# Antibody Fv variants against the HMA domain of the Escherichia coli zinc/cadmium/lead-transporting P-type ATPase

Target: TRYSWKVSGMDCAACARKVENAVRQLAGVNQVQVLFATEKLVVDADNDIRAQVESALQKAGYSLR

Starting Fv: VH: EVQLVQSGAEVKKPGASVKVSCKASGYTIDDYHHHWVRQAPGQGLEWIGGIDAQYGQAYYRRKFQGRVTMTADTSTSTVYMELSSLRSEDTAVYYCAREDYDTYDDYSYIAYWGQGTLVTVSS VL: DVQVTQSPSSLSASVGDRVTITCRSSQSIEDKNGDNFLSWYLHKPGKAPQLLIYDASKRASGVPDRFSGSGSGTDFTLTISSLQPEDFATYYCLQDYNPPYTFGQGTKVEIK

This is the structural model for those sequences.
Amino acid sequence: TRYSWKVSGMDCAACARKVENAVRQLAGVNQVQVLFATEKLVVDADNDIRAQVESALQKAGYSLR
Amino acid sequence: EVQLVQSGAEVKKPGASVKVSCKASGYTIDDYHHHWVRQAPGQGLEWIGGIDAQYGQAYYRRKFQGRVTMTADTSTSTVYMELSSLRSEDTAVYYCAREDYDTYDDYSYIAYWGQGTLVTVSS
Amino acid sequence: DVQVTQSPSSLSASVGDRVTITCRSSQSIEDKNGDNFLSWYLHKPGKAPQLLIYDASKRASGVPDRFSGSGSGTDFTLTISSLQPEDFATYYCLQDYNPPYTFGQGTKVEIK
Repeated sequence: TRYSWKVSGMDCAACARKVENAVRQLAGVNQVQVLFATEKLVVDADNDIRAQVESALQKAGYSLR
Repeated sequence: EVQLVQSGAEVKKPGASVKVSCKASGYTIDDYHHHWVRQAPGQGLEWIGGIDAQYGQAYYRRKFQGRVTMTADTSTSTVYMELSSLRSEDTAVYYCAREDYDTYDDYSYIAYWGQGTLVTVSS
Repeated sequence: DVQVTQSPSSLSASVGDRVTITCRSSQSIEDKNGDNFLSWYLHKPGKAPQLLIYDASKRASGVPDRFSGSGSGTDFTLTISSLQPEDFATYYCLQDYNPPYTFGQGTKVEIK
């Protein structure tokens, strides 16, 4: 199932890469794409994992909108 | 063990194209971004571009835009760089490289390198 | 685009010397968490580049303690506390904060 969220705090391409790395490591995530220009995180996952994504992003200094 | 093994040296004439391969082992190429960097004789290192193999999405330094194509083949665990309309100033050693990341803070950095491929462009 | 400038372009040193190389970026490459997107590489002719330092100050796996990095924002330093025979090489800084990723022009460390 494909999920898409806006991400606050992505001020640089390296920032987007940290978001990508954090989410790719989560259980049940099959694919991750960060669309930096539109500040979107696209995740293909087995389940709705918004809570886990939000926790991982907050640890890295980012948040979902 | 992470390894990147590149294709062999090539000699090309001006106007030709070259496609360099970079065979990866010890990991799944979809999980990492890969980069191409070159060094011309007497010059420093020059980043050419990178690719997200999962989506086949490449991004290039502007000076190479229109002449370079980077691709990934997940079934053979190989990334490629093709450079067209070759000129003598494209003579260089071309390196592929893979990012790694720090699992503590998710920081990415270019860590693993192939052995390099000499491309010589001469009349 | 972010530019990085190294200093010096070359230097001569003896085994045992302390060597300092600087890298300055044209804009801050520090993110809001205090990470600095600056790496240092060692490069010898005929060899692949070797990562020494990432995140401005973190030593890569297997890199000897004599190599250290410091700095933040725009000003960064690589220090070799006691130069060894295998350290004669060209050193590059790299910013990977925003594409295009850019290397410094290099610092050649030569035996005196």

All structures and outcomes were computed, and none was confirmed by experiment. Numbering is sequential along each chain, with binder residues marked HC (heavy) or LC (light) and target residues unmarked.

## Round 1: HC Thr33, HC Glu54, LC Tyr37

Threonine in place of HC His33, glutamate in place of HC Gln54 and tyrosine in place of LC Phe37 left predicted affinity level with the starting baseline. HC Thr33 gave up hydrogen bonds to Arg17 and Glu20, HC Glu99 lost its Arg17 salt bridge, and LC Tyr37 kept Ala14 but left Lys18. HC Glu54 paired with Arg24, possibly compensating. None was kept.

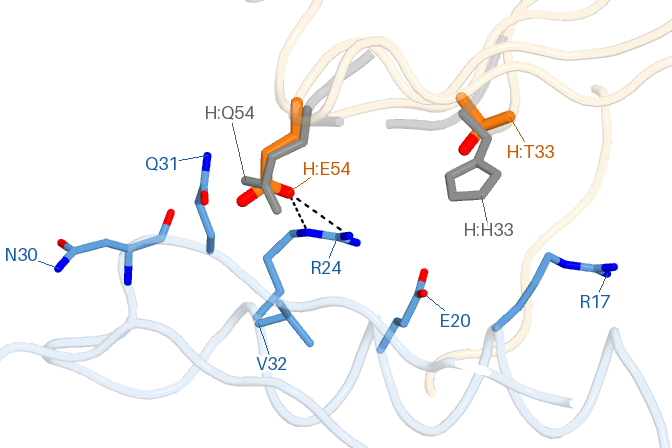
HC Glu54 and HC Thr33 near Arg17, Glu20 and Arg24, with old side chains gray, new ones orange and target residues blue. Only one of the repeated predictions is pictured each time, with dashes for its possible hydrogen bonds; only those that persist from model to model count as bonds in the text.

## Round 2: HC Phe55, HC Pro101

With phenylalanine in place of HC Tyr55 and proline in place of HC Tyr101, modelled affinity was maintained. The phenyl ring still lay against Val32 and Gln33 and added Gln31, while proline surrendered packing on Gln25 and only grazed Asn21. The baseline stood.

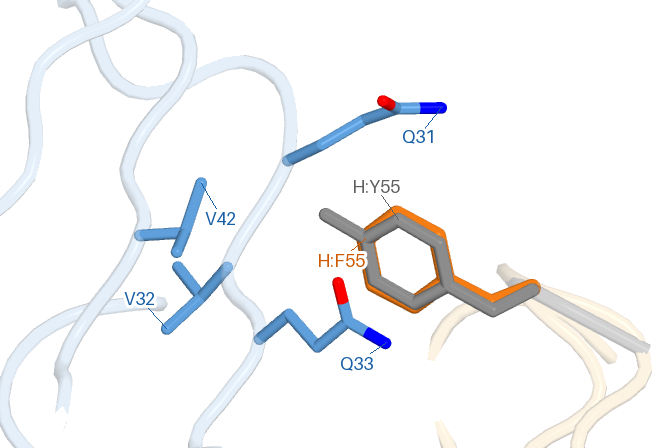
HC Phe55 with Gln31, Val32 and Gln33.

## Round 3: HC Tyr106, HC Glu107

The predicted effect of tyrosine in place of HC Asp106 and glutamate in place of HC Tyr107, both in CDR-H3, was strongly beneficial. HC Tyr106 retained the aspartate's contacts along the helix from Lys18 to Gln25 and added packing on Gln25. HC position 107 stayed peripheral. An aromatic ring may cover this helix better than a short carboxylate, though neither replacement was tested alone. Both entered the baseline.

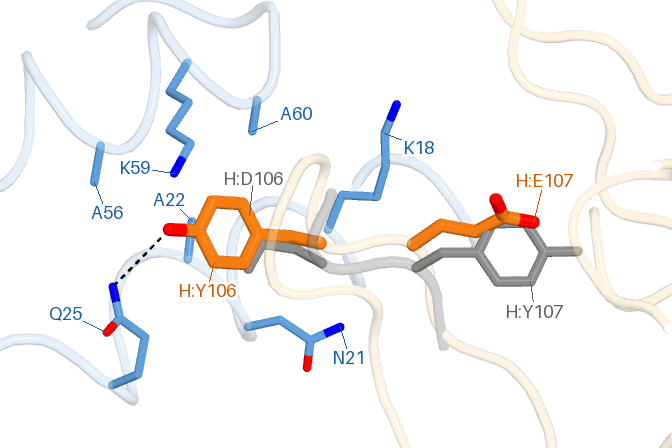
HC Tyr106 and HC Glu107 with Lys18, Asn21, Ala22 and Gln25.

## Round 4: HC Ser104, HC Phe106, LC Tyr98

With serine in place of HC Tyr104, phenylalanine in place of HC Tyr106 and tyrosine in place of LC Asn98, computed binding appeared unchanged. HC position 104 still only brushed Lys59. HC Phe106 lost the Gln25 hydrogen bond but reached Lys59 and Ala60, hinting that the hydroxyl was dispensable. LC Tyr98 lost the bond to the Ala13 backbone. None was adopted.

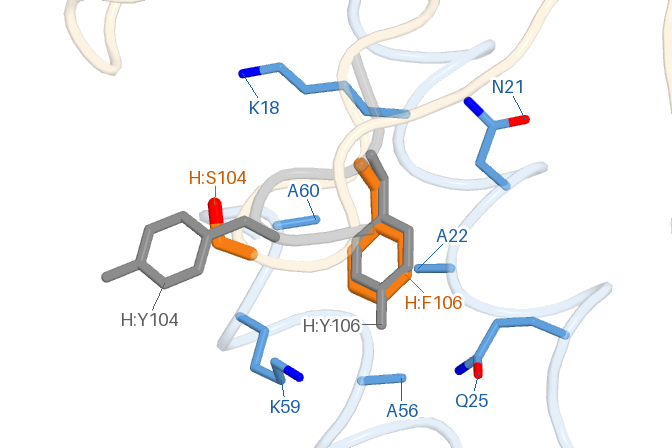
HC Phe106 and HC Ser104 with Asn21, Gln25, Lys59 and Ala60.

## Round 5: HC Ser105, LC Tyr37, LC Trp99

All told, the variant with serine in place of HC Asp105, tyrosine in place of LC Phe37 and tryptophan in place of LC Pro99 was predicted to bind slightly more strongly. The serine made little contact, the tyrosine held Ala14 but not Lys18, and the tryptophan rested on Ala13 as proline had. These contacts did not explain the gain. All three were carried forward.

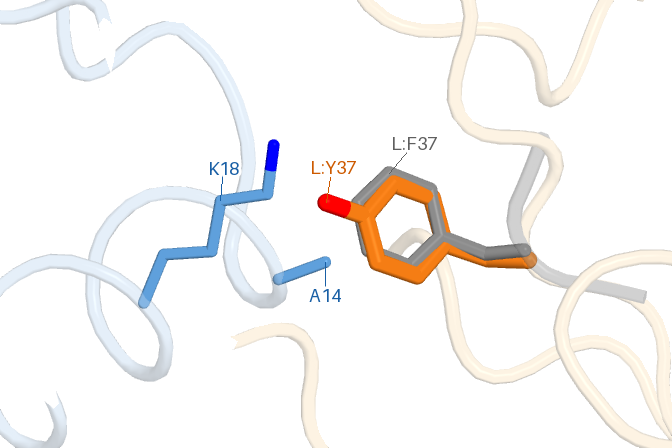
LC Tyr37 with Ala14 and Lys18.

## Round 6: LC Lys97

Lysine in place of LC Tyr97 gave predicted parity with the baseline. This CDR-L3 residue still lay against Cys12 and made backbone-to-backbone hydrogen bonds with Ala13 and Ala14, which need no particular side chain. Tyrosine stayed.

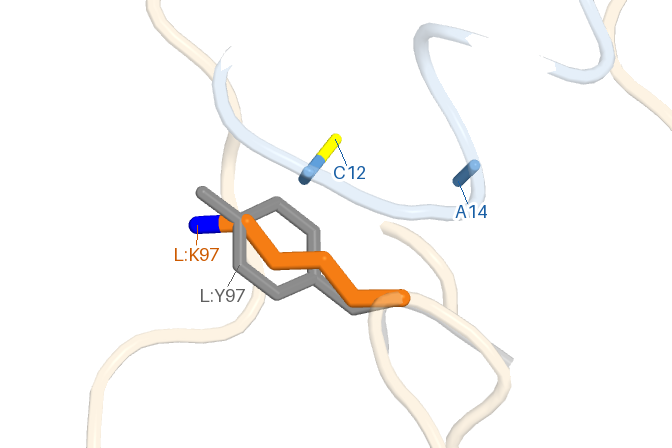
LC Lys97 with Cys12 and Ala14.

## Round 7: HC Asp33, HC Glu57

With aspartate in place of HC His33 and glutamate in place of HC Gln57, modelled affinity worsened. Histidine had hydrogen-bonded to and packed against both Arg17 and Glu20. Aspartate formed a salt bridge with Arg17 but let go of the similarly charged Glu20. That loss may have outweighed a new hydrogen bond from HC Glu57 to Gln33. Both were dropped.

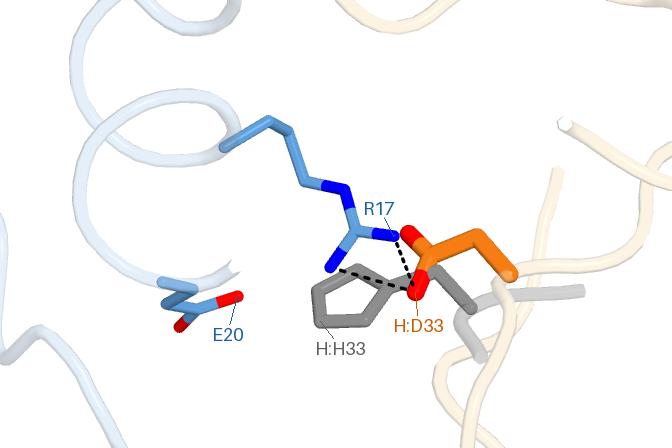
HC Asp33 with Arg17 and Glu20.

## Round 8: HC Asn57

For asparagine in place of HC Gln57, the expected effect on affinity was negligible. Either amide only skimmed Gln33 from CDR-H2, so shortening the side chain probably had little to disturb. The baseline was retained.

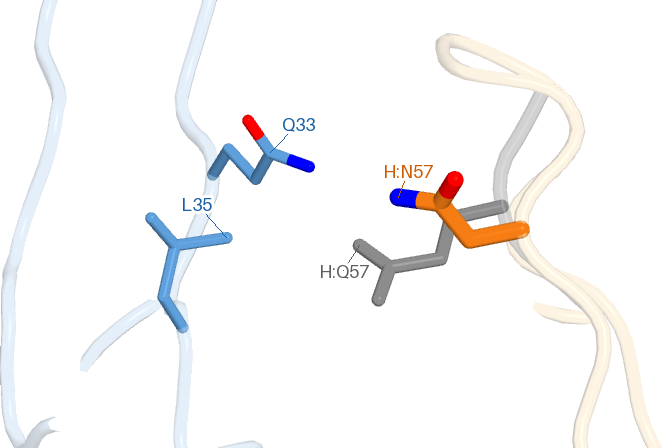
HC Asn57 with Gln33 and Leu35.

## Round 9: HC Ile33

With isoleucine in place of HC His33, in CDR-H1, predicted binding was reduced. Isoleucine still leaned on Arg17 but could not hydrogen-bond to it or to Glu20. This single replacement suggested that hydrophobic contact was a poor substitute beside two charged residues. Histidine remained.

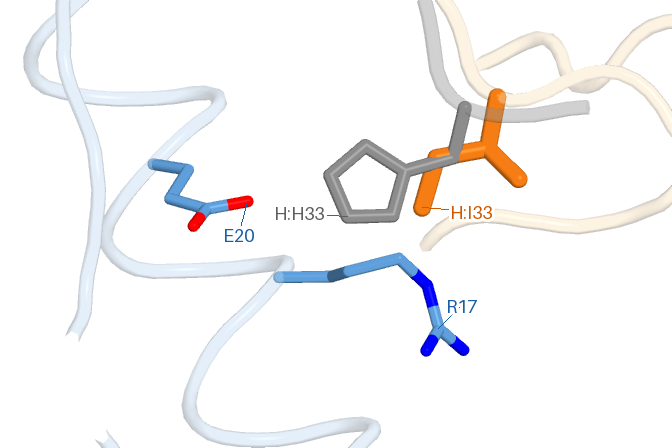
HC Ile33 with Arg17 and Glu20.

## Round 10: HC His54

Overall, the variant with histidine in place of HC Gln54 was predicted to bind no differently. It traded hydrogen bonds with Arg24 and the Val32 backbone for one with Gln31. HC Tyr55 picked up the Val32 backbone, perhaps balancing the exchange. The baseline did not change.

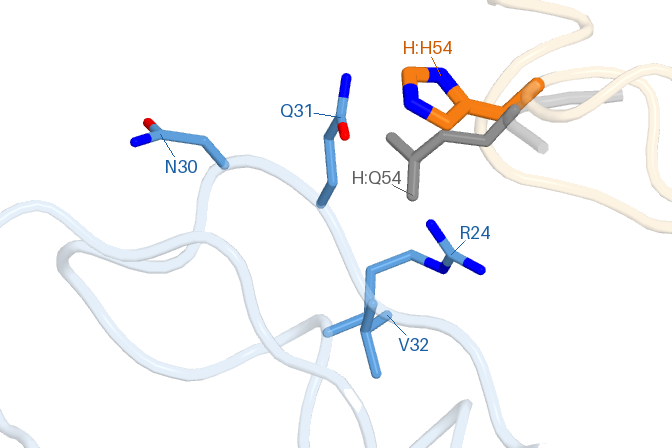
HC His54 with Arg24, Gln31 and Val32.

## Round 11: LC Met97

Methionine in place of LC Tyr97 left computed affinity about level. Like lysine, it preserved the Cys12 packing and the backbone bonds to Ala13 and Ala14, again suggesting that the ring was unnecessary. It was not carried forward.

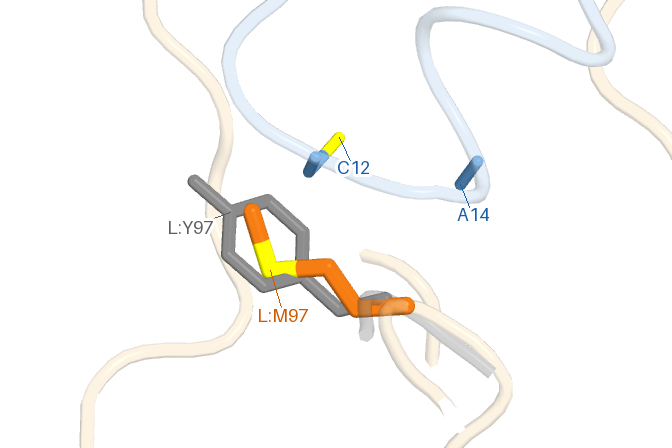
LC Met97 with Cys12 and Ala14.

## Round 12: LC Met98

With methionine in place of LC Asn98, predicted affinity was maintained. Methionine kept Cys12, lost the hydrogen bond to the Ala13 backbone and reached Phe36, plausibly an even exchange of polar for nonpolar contact. The baseline kept asparagine.

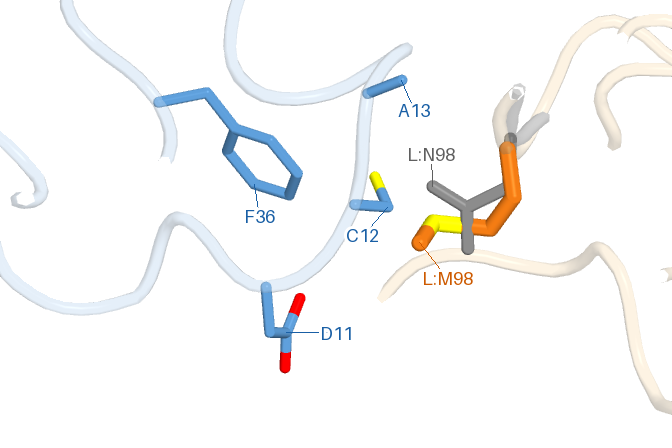
LC Met98 with Cys12, Ala13 and Phe36.

## Round 13: HC Val55

The modelled effect of valine in place of HC Tyr55 was beneficial. Valine sat against Gln33 just as tyrosine had, but its CDR-H2 neighbours gained contacts. HC Asp52 formed a salt bridge with Arg24, while HC Gln54 added Arg24 packing and a backbone hydrogen bond to Gln31. HC Asp31 released Arg24. The smaller side chain may have let the loop settle closer to the target. This became the baseline.

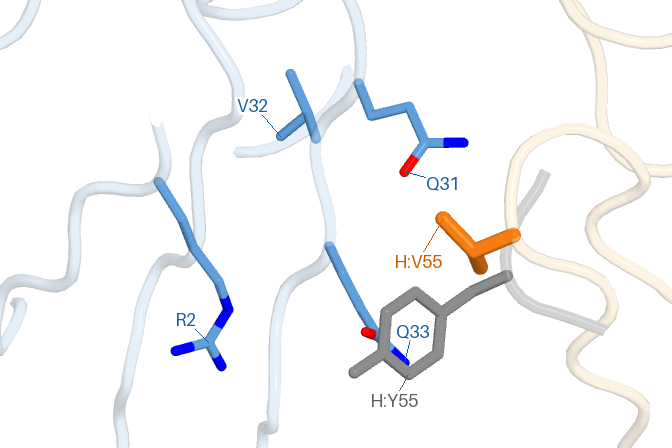
HC Val55 with Gln31, Val32 and Gln33.

## Round 14: HC Ala33, HC Glu54

With alanine in place of HC His33 and glutamate in place of HC Gln54, predicted binding was sharply reduced. Alanine scarcely reached Arg17 and lost Glu20. HC Glu54 bridged to Arg24, but HC Asp52 switched from Arg24 to Arg17. Losing the histidine's bulk and polarity was a plausible cause, though the replacements were not separated. Neither was kept.

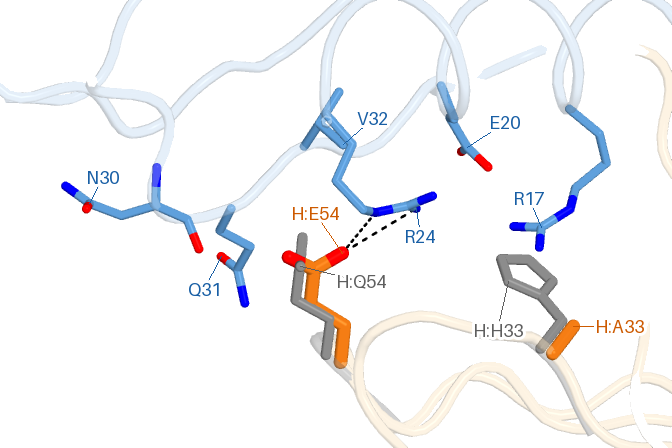
HC Glu54 and HC Ala33 with Arg17, Glu20, Arg24 and Gln31.

## Round 15: HC Ile33, HC Glu54

All told, the variant with isoleucine in place of HC His33 and glutamate in place of HC Gln54 was predicted to bind more weakly. The histidine's bonds to Arg17 and Glu20 disappeared, as in round 9. HC Glu54 gained an Arg24 salt bridge while HC Asp52 lost its own, so the extra charge probably added little. The baseline stood.

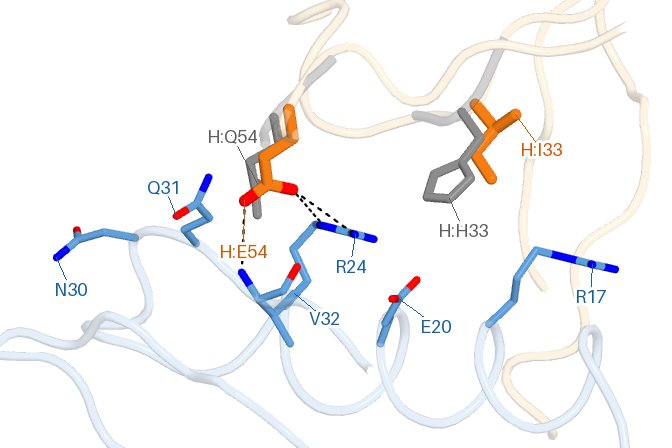
HC Glu54 and HC Ile33 with Arg17, Glu20, Arg24 and Gln31.

## Final design

The round 13 variant ranked best, with a confidently modelled interface and far better predicted binding than the start. It carried HC Val55, HC Ser105, HC Tyr106, HC Glu107, LC Tyr37 and LC Trp99.

Final Fv: VH: EVQLVQSGAEVKKPGASVKVSCKASGYTIDDYHHHWVRQAPGQGLEWIGGIDAQVGQAYYRRKFQGRVTMTADTSTSTVYMELSSLRSEDTAVYYCAREDYDTYSYESYIAYWGQGTLVTVSS VL: DVQVTQSPSSLSASVGDRVTITCRSSQSIEDKNGDNYLSWYLHKPGKAPQLLIYDASKRASGVPDRFSGSGSGTDFTLTISSLQPEDFATYYCLQDYNWPYTFGQGTKVEIK

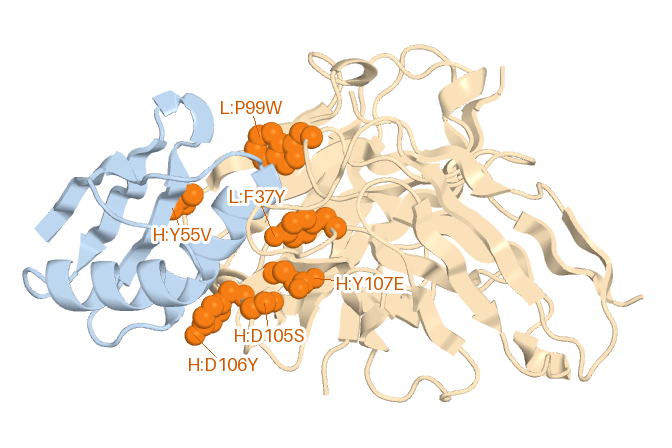
The final complex, with the target pale blue, the binder pale orange and side chains that differ from the start as orange spheres.

## What the predictions favored

Along the target helix, the predictions favored an aromatic residue at HC 106 over Asn21 and Ala22, tested only alongside HC Glu107. They also favored histidine at HC 33, engaging both Arg17 and Glu20. Variants with aspartate, isoleucine or alanine there fared worse, although threonine was tolerated in one combination on the starting design. Beside the Gln31 to Gln33 strand, valine was preferred to tyrosine at HC 55, and either glutamine or histidine served at HC 54.

Acidic residues that were never varied met the target's positive charges: HC Glu99 at Arg17, HC Asp52 at Arg24, and LC Asp31 and LC Asp35 at Lys18. LC positions 97 and 98, near Cys12, accepted quite different side chains. The main thing to avoid was giving up the paired polar contacts of HC His33, since no variant that traded them for a new salt bridge was predicted to bind better.